The target is the Roadblock/LAMTOR2 domain-containing protein from *Calditerrivibrio nitroreducens*.

Target sequence: MFNKTLENILNSVKGIRMVAIFDKDGFVVYNVGDENIADEISAEFSSLLKYLKKISVNLDINSINSFIFEGENRKMLFKKITDEYYVVVSMDVEAIIGKLRYVLDLMNEQIIKELL

Starting binder sequence: MDKKALEKAMEKIKEKLKKEKPFGDDISKLSDYEKEDLVGYLVYMVEKNLNEELTYEEEKAIKNVVFEVATSNDYDKLVKEIVKALLKV

Predicted complex (target, then binder):
Amino acid sequence: MFNKTLENILNSVKGIRMVAIFDKDGFVVYNVGDENIADEISAEFSSLLKYLKKISVNLDINSINSFIFEGENRKMLFKKITDEYYVVVSMDVEAIIGKLRYVLDLMNEQIIKELL
Amino acid sequence: MDKKALEKAMEKIKEKLKKEKPFGDDISKLSDYEKEDLVGYLVYMVEKNLNEELTYEEEKAIKNVVFEVATSNDYDKLVKEIVKALLKV
Repeated sequence: MFNKTLENILNSVKGIRMVAIFDKDGFVVYNVGDENIADEISAEFSSLLKYLKKISVNLDINSINSFIFEGENRKMLFKKITDEYYVVVSMDVEAIIGKLRYVLDLMNEQIIKELL
Repeated sequence: MDKKALEKAMEKIKEKLKKEKPFGDDISKLSDYEKEDLVGYLVYMVEKNLNEELTYEEEKAIKNVVFEVATSNDYDKLVKEIVKALLKV
């Protein structure tokens, strides 16, 4: 059931390569699409969150809701769902990231419900 | 892509944008980040109203128009230019 929700996100925006749910400790909870991308993120995500939290407190940002990496080969969206979980999406640079954000907003309550 | 169906869909989308103002009172003041959201909304709504999946070329056409035309708060022009651009693809 929950894999169907992530699969729907994967298929809703042209150019998405991976959709995954990570916990705050960096472990992959669910993954659709390219498992190699999820595995590489998993190796570093806990450390990334640690440094982001430290910087955000120092800059009075506090809780980070989302961030985006825009690179030469790929874009990635990291969005906080709850205090325990993030959705992470990897996509081609030409993918319409605004469509992804809209779809995630429409599905936000369903994603939270299925994690509980 | 059928011209009459596209024009009718775009009129519905325009009226919804003017009525609900999901992007605020003045789209000319949108940041580039917010313009990406407007592009995403338009792509989604065109696909929904036409019951068709857009190609990469069609998505790019909408994105280019938004970034060129949403420099003024003119939904009529925005919609007209989107229709024109999509029919050229």

Binding was never measured here; the structures and the effects described are all the output of a structure prediction model.

## M45E/E59Q/K77L

This variant changed three positions of the starting design, the first running best. Met45, in helix 2, and Lys77, in helix 4, had no lasting contact with the target. Glu59, in helix 3, lay against target Ile96. In simulations of the complex with the target, the M45E/E59Q/K77L variant was predicted to bind less favorably than the running best, which therefore stayed unchanged. Glu45 gained a hydrogen bond to target Tyr102, Gln59 kept the contact with Ile96, and Leu77 touched nothing. Elsewhere, the backbone of binder Leu54 lost its hydrogen bond to target Lys14. These contacts do not clearly explain the result.

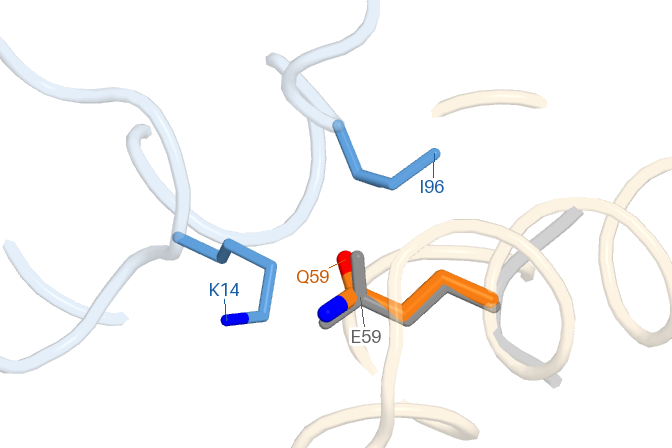
Close-up of E59Q near target Lys14 and Ile96, with the old side chain in gray, the new one in orange and the target's residues in blue. Each close-up shows one of several predicted models, with close polar atoms joined by dashes; some don't hold up in repeat predictions, and the text doesn't count them.

## G40V/Y41K/V43S

All three substitutions fell in helix 2. Gly40 made only slight contact with target Ile96, Gly98 and Lys99; Tyr41 rested against target Tyr102, and Val43 against target Lys99. Relative to the running best, G40V/Y41K/V43S seemed to disfavor complex formation with the target strongly, by prediction, and none of it was kept. The model no longer settled on a reliable placement, so no new contacts can be described. One likely factor is Y41K, which replaced an aromatic ring beside Tyr102 with a flexible, charged chain.

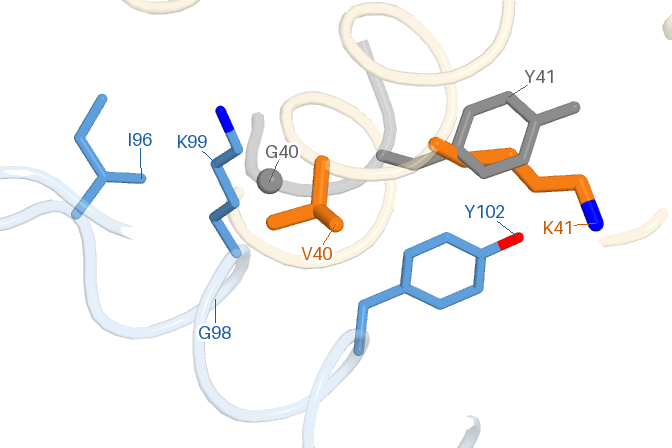
Close-up of G40V and Y41K near target Ile96, Gly98, Lys99 and Tyr102.

## D37E/Y44F/E59K

Here two substitutions lay in helix 2 and one in helix 3. Asp37 formed a salt bridge with target Arg101, Tyr44 sat against target Tyr102 and Leu106, and Glu59 touched target Ile96. Modelled next was the binder carrying D37E/Y44F/E59K, which far underperformed the running best in predicted binding of the target. The running best was retained. With the binder's position now uncertain, the new side chains had no dependable partners. E59K may have contributed by placing a positive charge opposite a target surface rich in lysine and arginine.

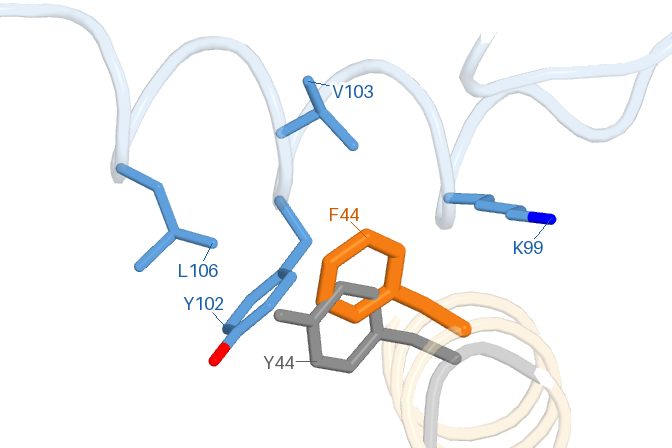
Close-up of Y44F near target Lys99, Tyr102, Val103 and Leu106.

## E36K/E47K/E59N

This variant replaced three glutamates. In helix 2, Glu36 grazed target Ile97, Gly98 and Arg101, while Glu47 held a salt bridge with target Lys99. Glu59, in helix 3, lay against target Ile96. The predicted verdict on E36K/E47K/E59N was sharply reduced binding, and the running best stood. No trustworthy arrangement emerged from which to read contacts. A plausible reason is E47K, which would set lysine against lysine where opposite charges had met.

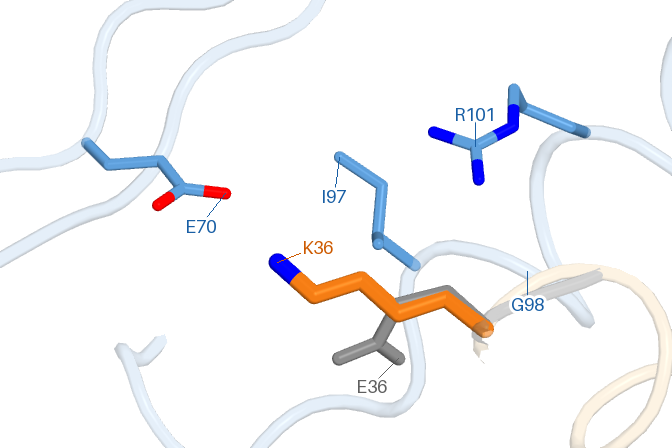
Close-up of E36K, with the variant laid onto the earlier design's pose, near target Glu70, Ile97, Gly98 and Arg101.

## G40A/E53P/E59R

Gly40, in helix 2, had its slight contact with target Ile96, Gly98 and Lys99. Glu53, in a loop, formed a salt bridge with target Lys14, and Glu59, in helix 3, touched target Ile96. In simulations of the complex with the target, the G40A/E53P/E59R variant was predicted to bind much less favorably than the running best, so it was set aside. Its interface could not be resolved with any certainty. Together, the substitutions removed two negative charges and added a positive one, a poor exchange, most likely, opposite a basic surface.

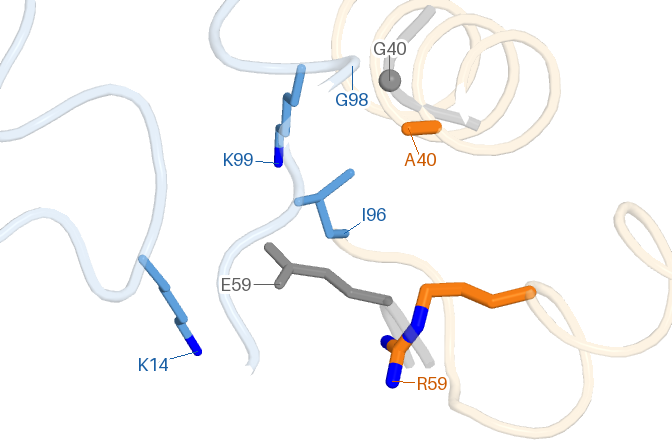
Close-up of G40A and E59R near target Lys14, Ile96, Gly98 and Lys99.

## E34D/E59Q/K60H

Glu34, in helix 2, and Lys60, in helix 3, had no stable contact with the target, and Glu59 lay against target Ile96. Relative to the running best, E34D/E59Q/K60H seemed to favor complex formation with the target, by prediction. All three substitutions were carried forward. Asp34 still touched nothing and Gln59 kept its contact with Ile96. His60 hydrogen-bonded through its side chain to the backbone of target Glu94 and rested against Glu94 and Ile96. The unchanged Glu36 gained side-chain hydrogen bonds to the backbone of target Ile97 and Gly98, while Val39 lost most of its contact with Ile96 and Leu54 lost its bond to Lys14. The new polar contacts probably helped, though the three substitutions were not separated.

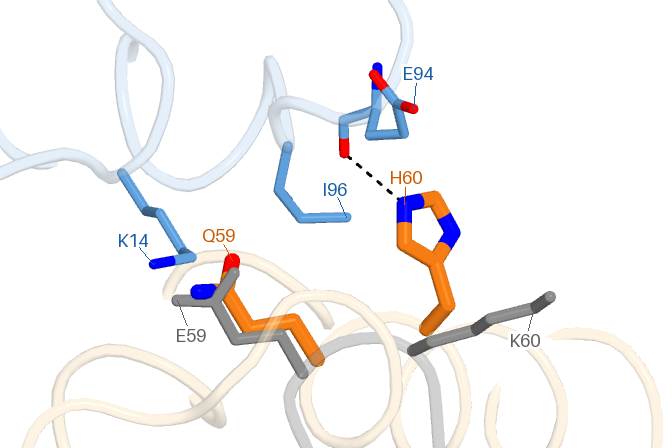
Close-up of E59Q and K60H near target Lys14, Glu94 and Ile96.

## G40K/E53K/Y56L

Gly40 still made only passing contact with target Ile96, Gly98 and Lys99, and Glu53 paired with target Lys14. Tyr56, in helix 3, sat against target Lys14 and Glu94 and hydrogen-bonded to target Asp92 and to the backbone of target Gly15. Modelled next was the binder carrying G40K/E53K/Y56L, which far underperformed the running best in predicted binding of the target. Nothing was carried forward. The binder lost its well-defined placement. Y56L is one probable contributor, since leucine offers no aromatic ring to this site.

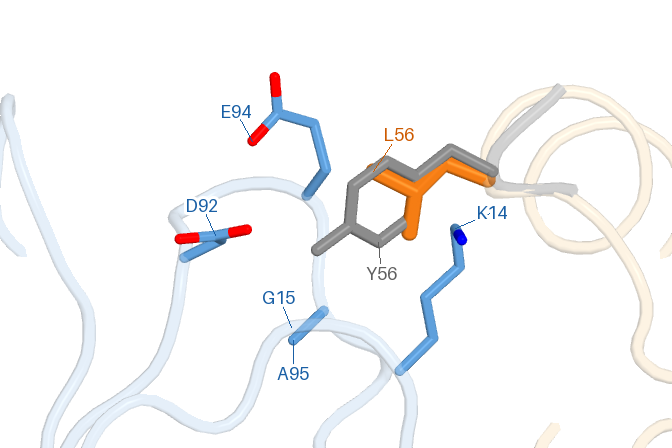
Close-up of Y56L, with the variant laid onto the earlier design's pose, near target Lys14, Gly15, Asp92, Glu94 and Ala95.

## Y33P/E36D/V39A

These substitutions were all in helix 2. Tyr33 lay against target Arg101 and hydrogen-bonded to it through its backbone. Glu36 bonded to the backbone of target Ile97 and Gly98, and Val39 only brushed target Ile96. The predicted verdict on Y33P/E36D/V39A was essentially unchanged binding, and the running best was kept. Pro33 and Ala39 had no lasting contacts, Asp36 kept only the bond to Gly98, and binder Tyr44 newly met target Val103. Retaining an acid at position 36 may have helped to offset the lost contacts.

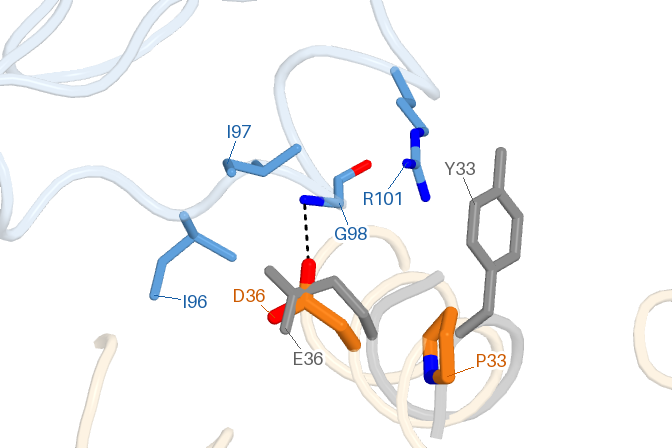
Close-up of Y33P and E36D near target Ile96, Ile97, Gly98 and Arg101.

## E36V/G40L/Y56A

Glu36 bonded to the backbone of target Ile97 and Gly98, Gly40 lay at the edge of target Ile96, Gly98 and Lys99, and Tyr56 engaged target Lys14, Gly15, Asp92 and Glu94. In simulations of the complex with the target, the E36V/G40L/Y56A variant was predicted to bind much less favorably than the running best, which remained in place. No contact could be assigned with confidence. The valine side chain cannot form the hydrogen bonds that Glu36 made, a likely part of the loss.

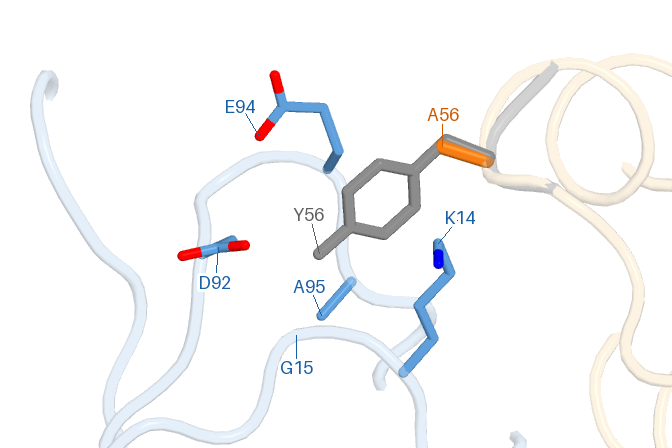
Close-up of Y56A, with the variant laid onto the earlier design's pose, near target Lys14, Gly15, Asp92, Glu94 and Ala95.

## D37E/Y56V/H60K

Asp37 held its salt bridge with target Arg101. In helix 3, Tyr56 contacted target Lys14, Gly15, Asp92 and Glu94, and His60 bonded to the backbone of Glu94 while resting against Glu94 and Ile96. Relative to the running best, D37E/Y56V/H60K seemed to disfavor complex formation with the target strongly, by prediction, and was not adopted. The predicted placement became unreliable. Y56V again removed an aromatic ring, which may have mattered; charge alone offers no reason against Lys60 beside Glu94.

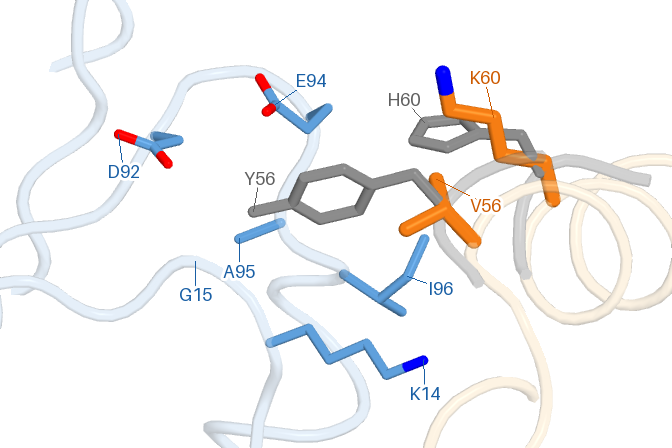
Close-up of Y56V and H60K near target Lys14, Gly15, Asp92, Glu94, Ala95 and Ile96.

## E36V/G40N/Y44L

Three helix 2 residues changed: Glu36, bonded to the backbone of target Ile97 and Gly98; Gly40, in marginal contact with target Ile96, Gly98 and Lys99; and Tyr44, set against target Tyr102 and Leu106. Modelled next was the binder carrying E36V/G40N/Y44L, which far underperformed the running best in predicted binding of the target. The running best was unchanged. The interface was again left undefined. Y44L took away an aromatic surface next to Tyr102, a reasonable but unisolated cause.

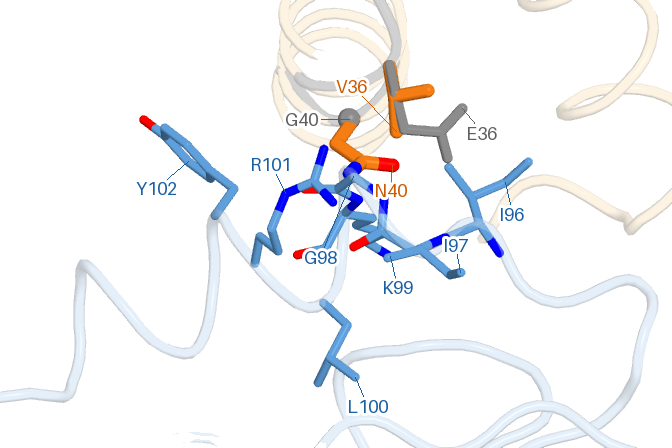
Close-up of E36V and G40N, with the variant laid onto the earlier design's pose, near target Ile96, Ile97, Gly98, Lys99, Leu100, Arg101 and Tyr102.

## Y33E/D37E/Y44F

Tyr33 and Asp37 both engaged target Arg101, the first by contact and a backbone hydrogen bond, the second by a salt bridge. Tyr44 lay against target Tyr102 and Leu106. The predicted verdict on Y33E/D37E/Y44F was sharply reduced binding, and the substitutions were dropped. The model gave no dependable new contacts. Charge does not explain this, because both glutamates should attract Arg101. D37E and Y44F had also appeared together in an earlier unfavorable variant, but neither had been tested alone.

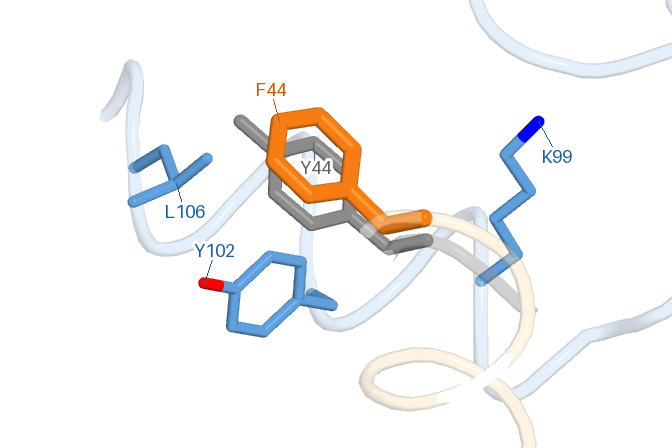
Close-up of Y44F near target Lys99, Tyr102 and Leu106.

## Y33R/D37Y/H60N

Tyr33 and Asp37 again faced target Arg101, and His60 contacted target Glu94 and Ile96. In simulations of the complex with the target, the Y33R/D37Y/H60N variant was predicted to bind about as favorably as the running best, which was retained. Arg33 kept the backbone hydrogen bond and the contact with Arg101, but brought a like charge close to it. Tyr37 reached target Arg101, Tyr102 and Asp105, with a hydrogen bond to Asp105. Asn60 only skimmed Ile96, Glu36 lost its contacts with Ile97 and Gly98, and Tyr44 met Val103. The broad new contacts of Tyr37 may have offset the losses.

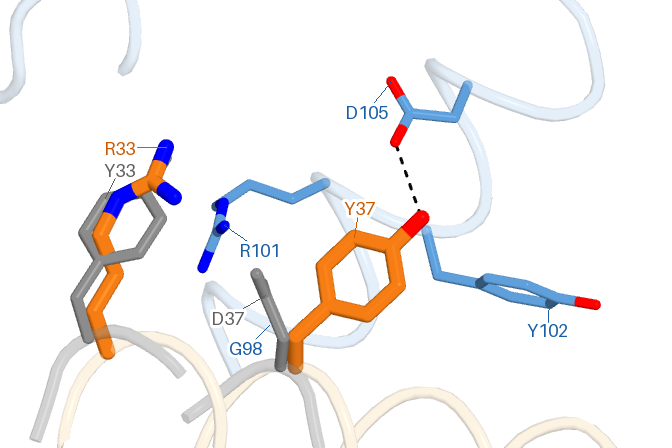
Close-up of Y33R and D37Y near target Gly98, Arg101, Tyr102 and Asp105.

## Y33W

This variant carried a single substitution. Tyr33 lay against target Arg101 and bonded to it through its backbone. Relative to the running best, Y33W seemed to disfavor complex formation with the target, by prediction, and Tyr33 was kept. Trp33 contacted target Ile68 instead of Arg101, and Glu36 lost its contact with Gly98, though not its hydrogen bonds. The larger side chain probably fitted poorly beside Arg101; lost contact alone is a weaker explanation, since Y33P had been tolerated in combination.

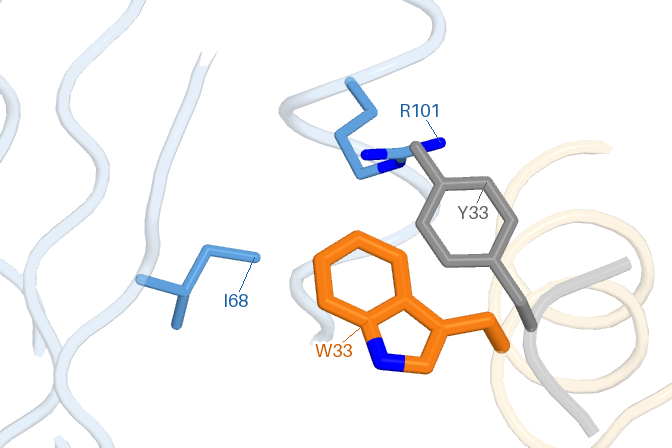
Close-up of Y33W near target Ile68 and Arg101.

## D37N

Again one residue changed: Asp37, which formed a salt bridge with target Arg101. Modelled next was the binder carrying D37N, which outperformed the running best in predicted binding of the target. Asn37 was carried forward. It made a hydrogen bond to Arg101 in place of the salt bridge. Tyr33 lost its backbone bond to Arg101, and His60 its contact with the side of Glu94. With fewer contacts overall, the contacts do not explain the gain; they show only that a neutral, polar side chain can still serve Arg101.

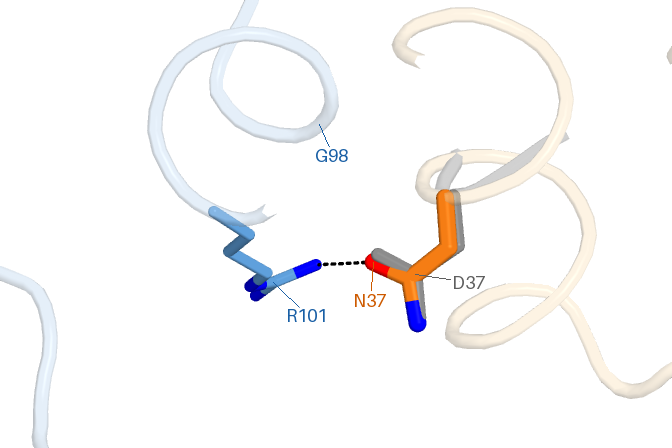
Close-up of D37N near target Gly98 and Arg101.

## Y33F/N37F/V39P

Tyr33 still lay against target Arg101, Asn37 hydrogen-bonded to it, and Val39 lightly touched target Ile96. The predicted verdict on Y33F/N37F/V39P was sharply reduced binding, and the running best was preserved. No firm placement remained. V39P is a likely contributor, because proline tends to disrupt a helix when placed in its interior.

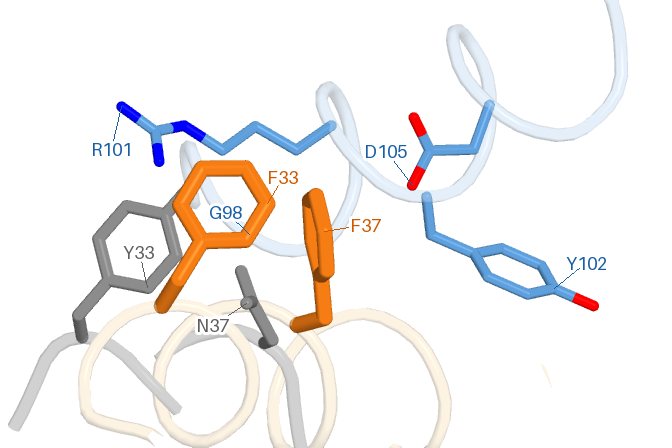
Close-up of Y33F and N37F near target Gly98, Arg101, Tyr102 and Asp105.

## L42I/V43I/Y56F

Leu42, in helix 2, had no stable target contact, while its neighbor Val43 lay against target Lys99. Tyr56, in helix 3, sat against target Lys14 and Glu94 and hydrogen-bonded to Asp92. In simulations of the complex with the target, the L42I/V43I/Y56F variant was predicted to bind more favorably than the running best, and all three substitutions were adopted. Ile42 still touched nothing, Ile43 reached both Ile96 and Lys99, and Phe56 contacted Lys14, Gly15 and Glu94 without the bond to Asp92. Glu53 lost its salt bridge with Lys14. Added hydrophobic contact is the likeliest reason, though the substitutions were not separated.

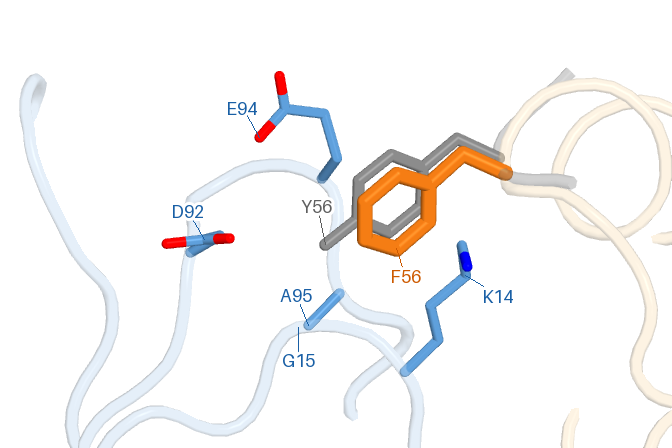
Close-up of Y56F near target Lys14, Gly15, Asp92, Glu94 and Ala95.

## The overall best design

This last variant was the overall best, predicted to bind far better than the starting design. It carried E34D, D37N, L42I, V43I, Y56F, E59Q and K60H.

Final binder sequence: MDKKALEKAMEKIKEKLKKEKPFGDDISKLSDYDKENLVGYIIYMVEKNLNEELTFEEQHAIKNVVFEVATSNDYDKLVKEIVKALLKV

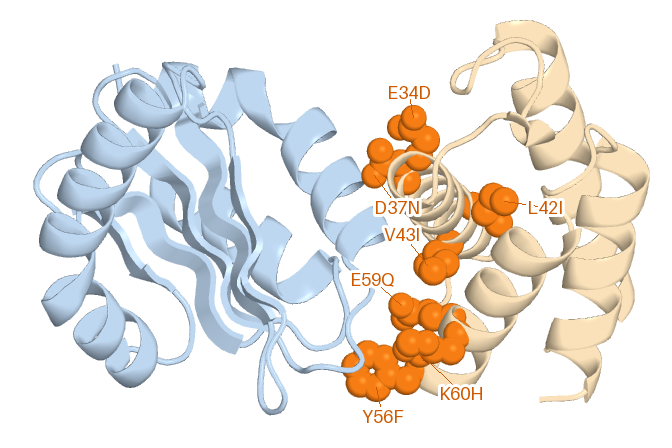
The whole final complex, with the target in pale blue, the binder in pale orange and the side chains that differ from the start as orange spheres.

## What this target wants from a binder

The predictions favor a binder whose helix 2 covers target residues 96 to 106, with helix 3 reaching Lys14, Gly15 and Glu94. Asn37 has the clearest support, because D37N was tested alone. Glutamate and phenylalanine at that position appeared only in much weaker combinations, while tyrosine was tolerated in one.

Position 36 appears to need an acid that can bond to the target's backbone; lysine and valine occurred only in strongly unfavorable variants. Glu47 suits Lys99. Tyr41 and Tyr44 are best kept as aromatic partners for Tyr102, although even Y44F appeared only in poor combinations. Isoleucine at 43 and phenylalanine at 56 belonged to a favorable trio, whereas the non-aromatic residues tried at 56 came only in much weaker variants.

Gln59 and His60 are the favored pair in helix 3. Lysine or arginine at 59 is best avoided, and lysine at 60 has no support. Gly40 should be left alone: all five replacements came in much weaker variants, though never singly. Tryptophan at 33 was unfavorable by itself, and proline at 39 is a risk.

Finally, a longer tally of contacts did not guarantee a better prediction. The best design did without the salt bridges once made by Asp37 and Glu53.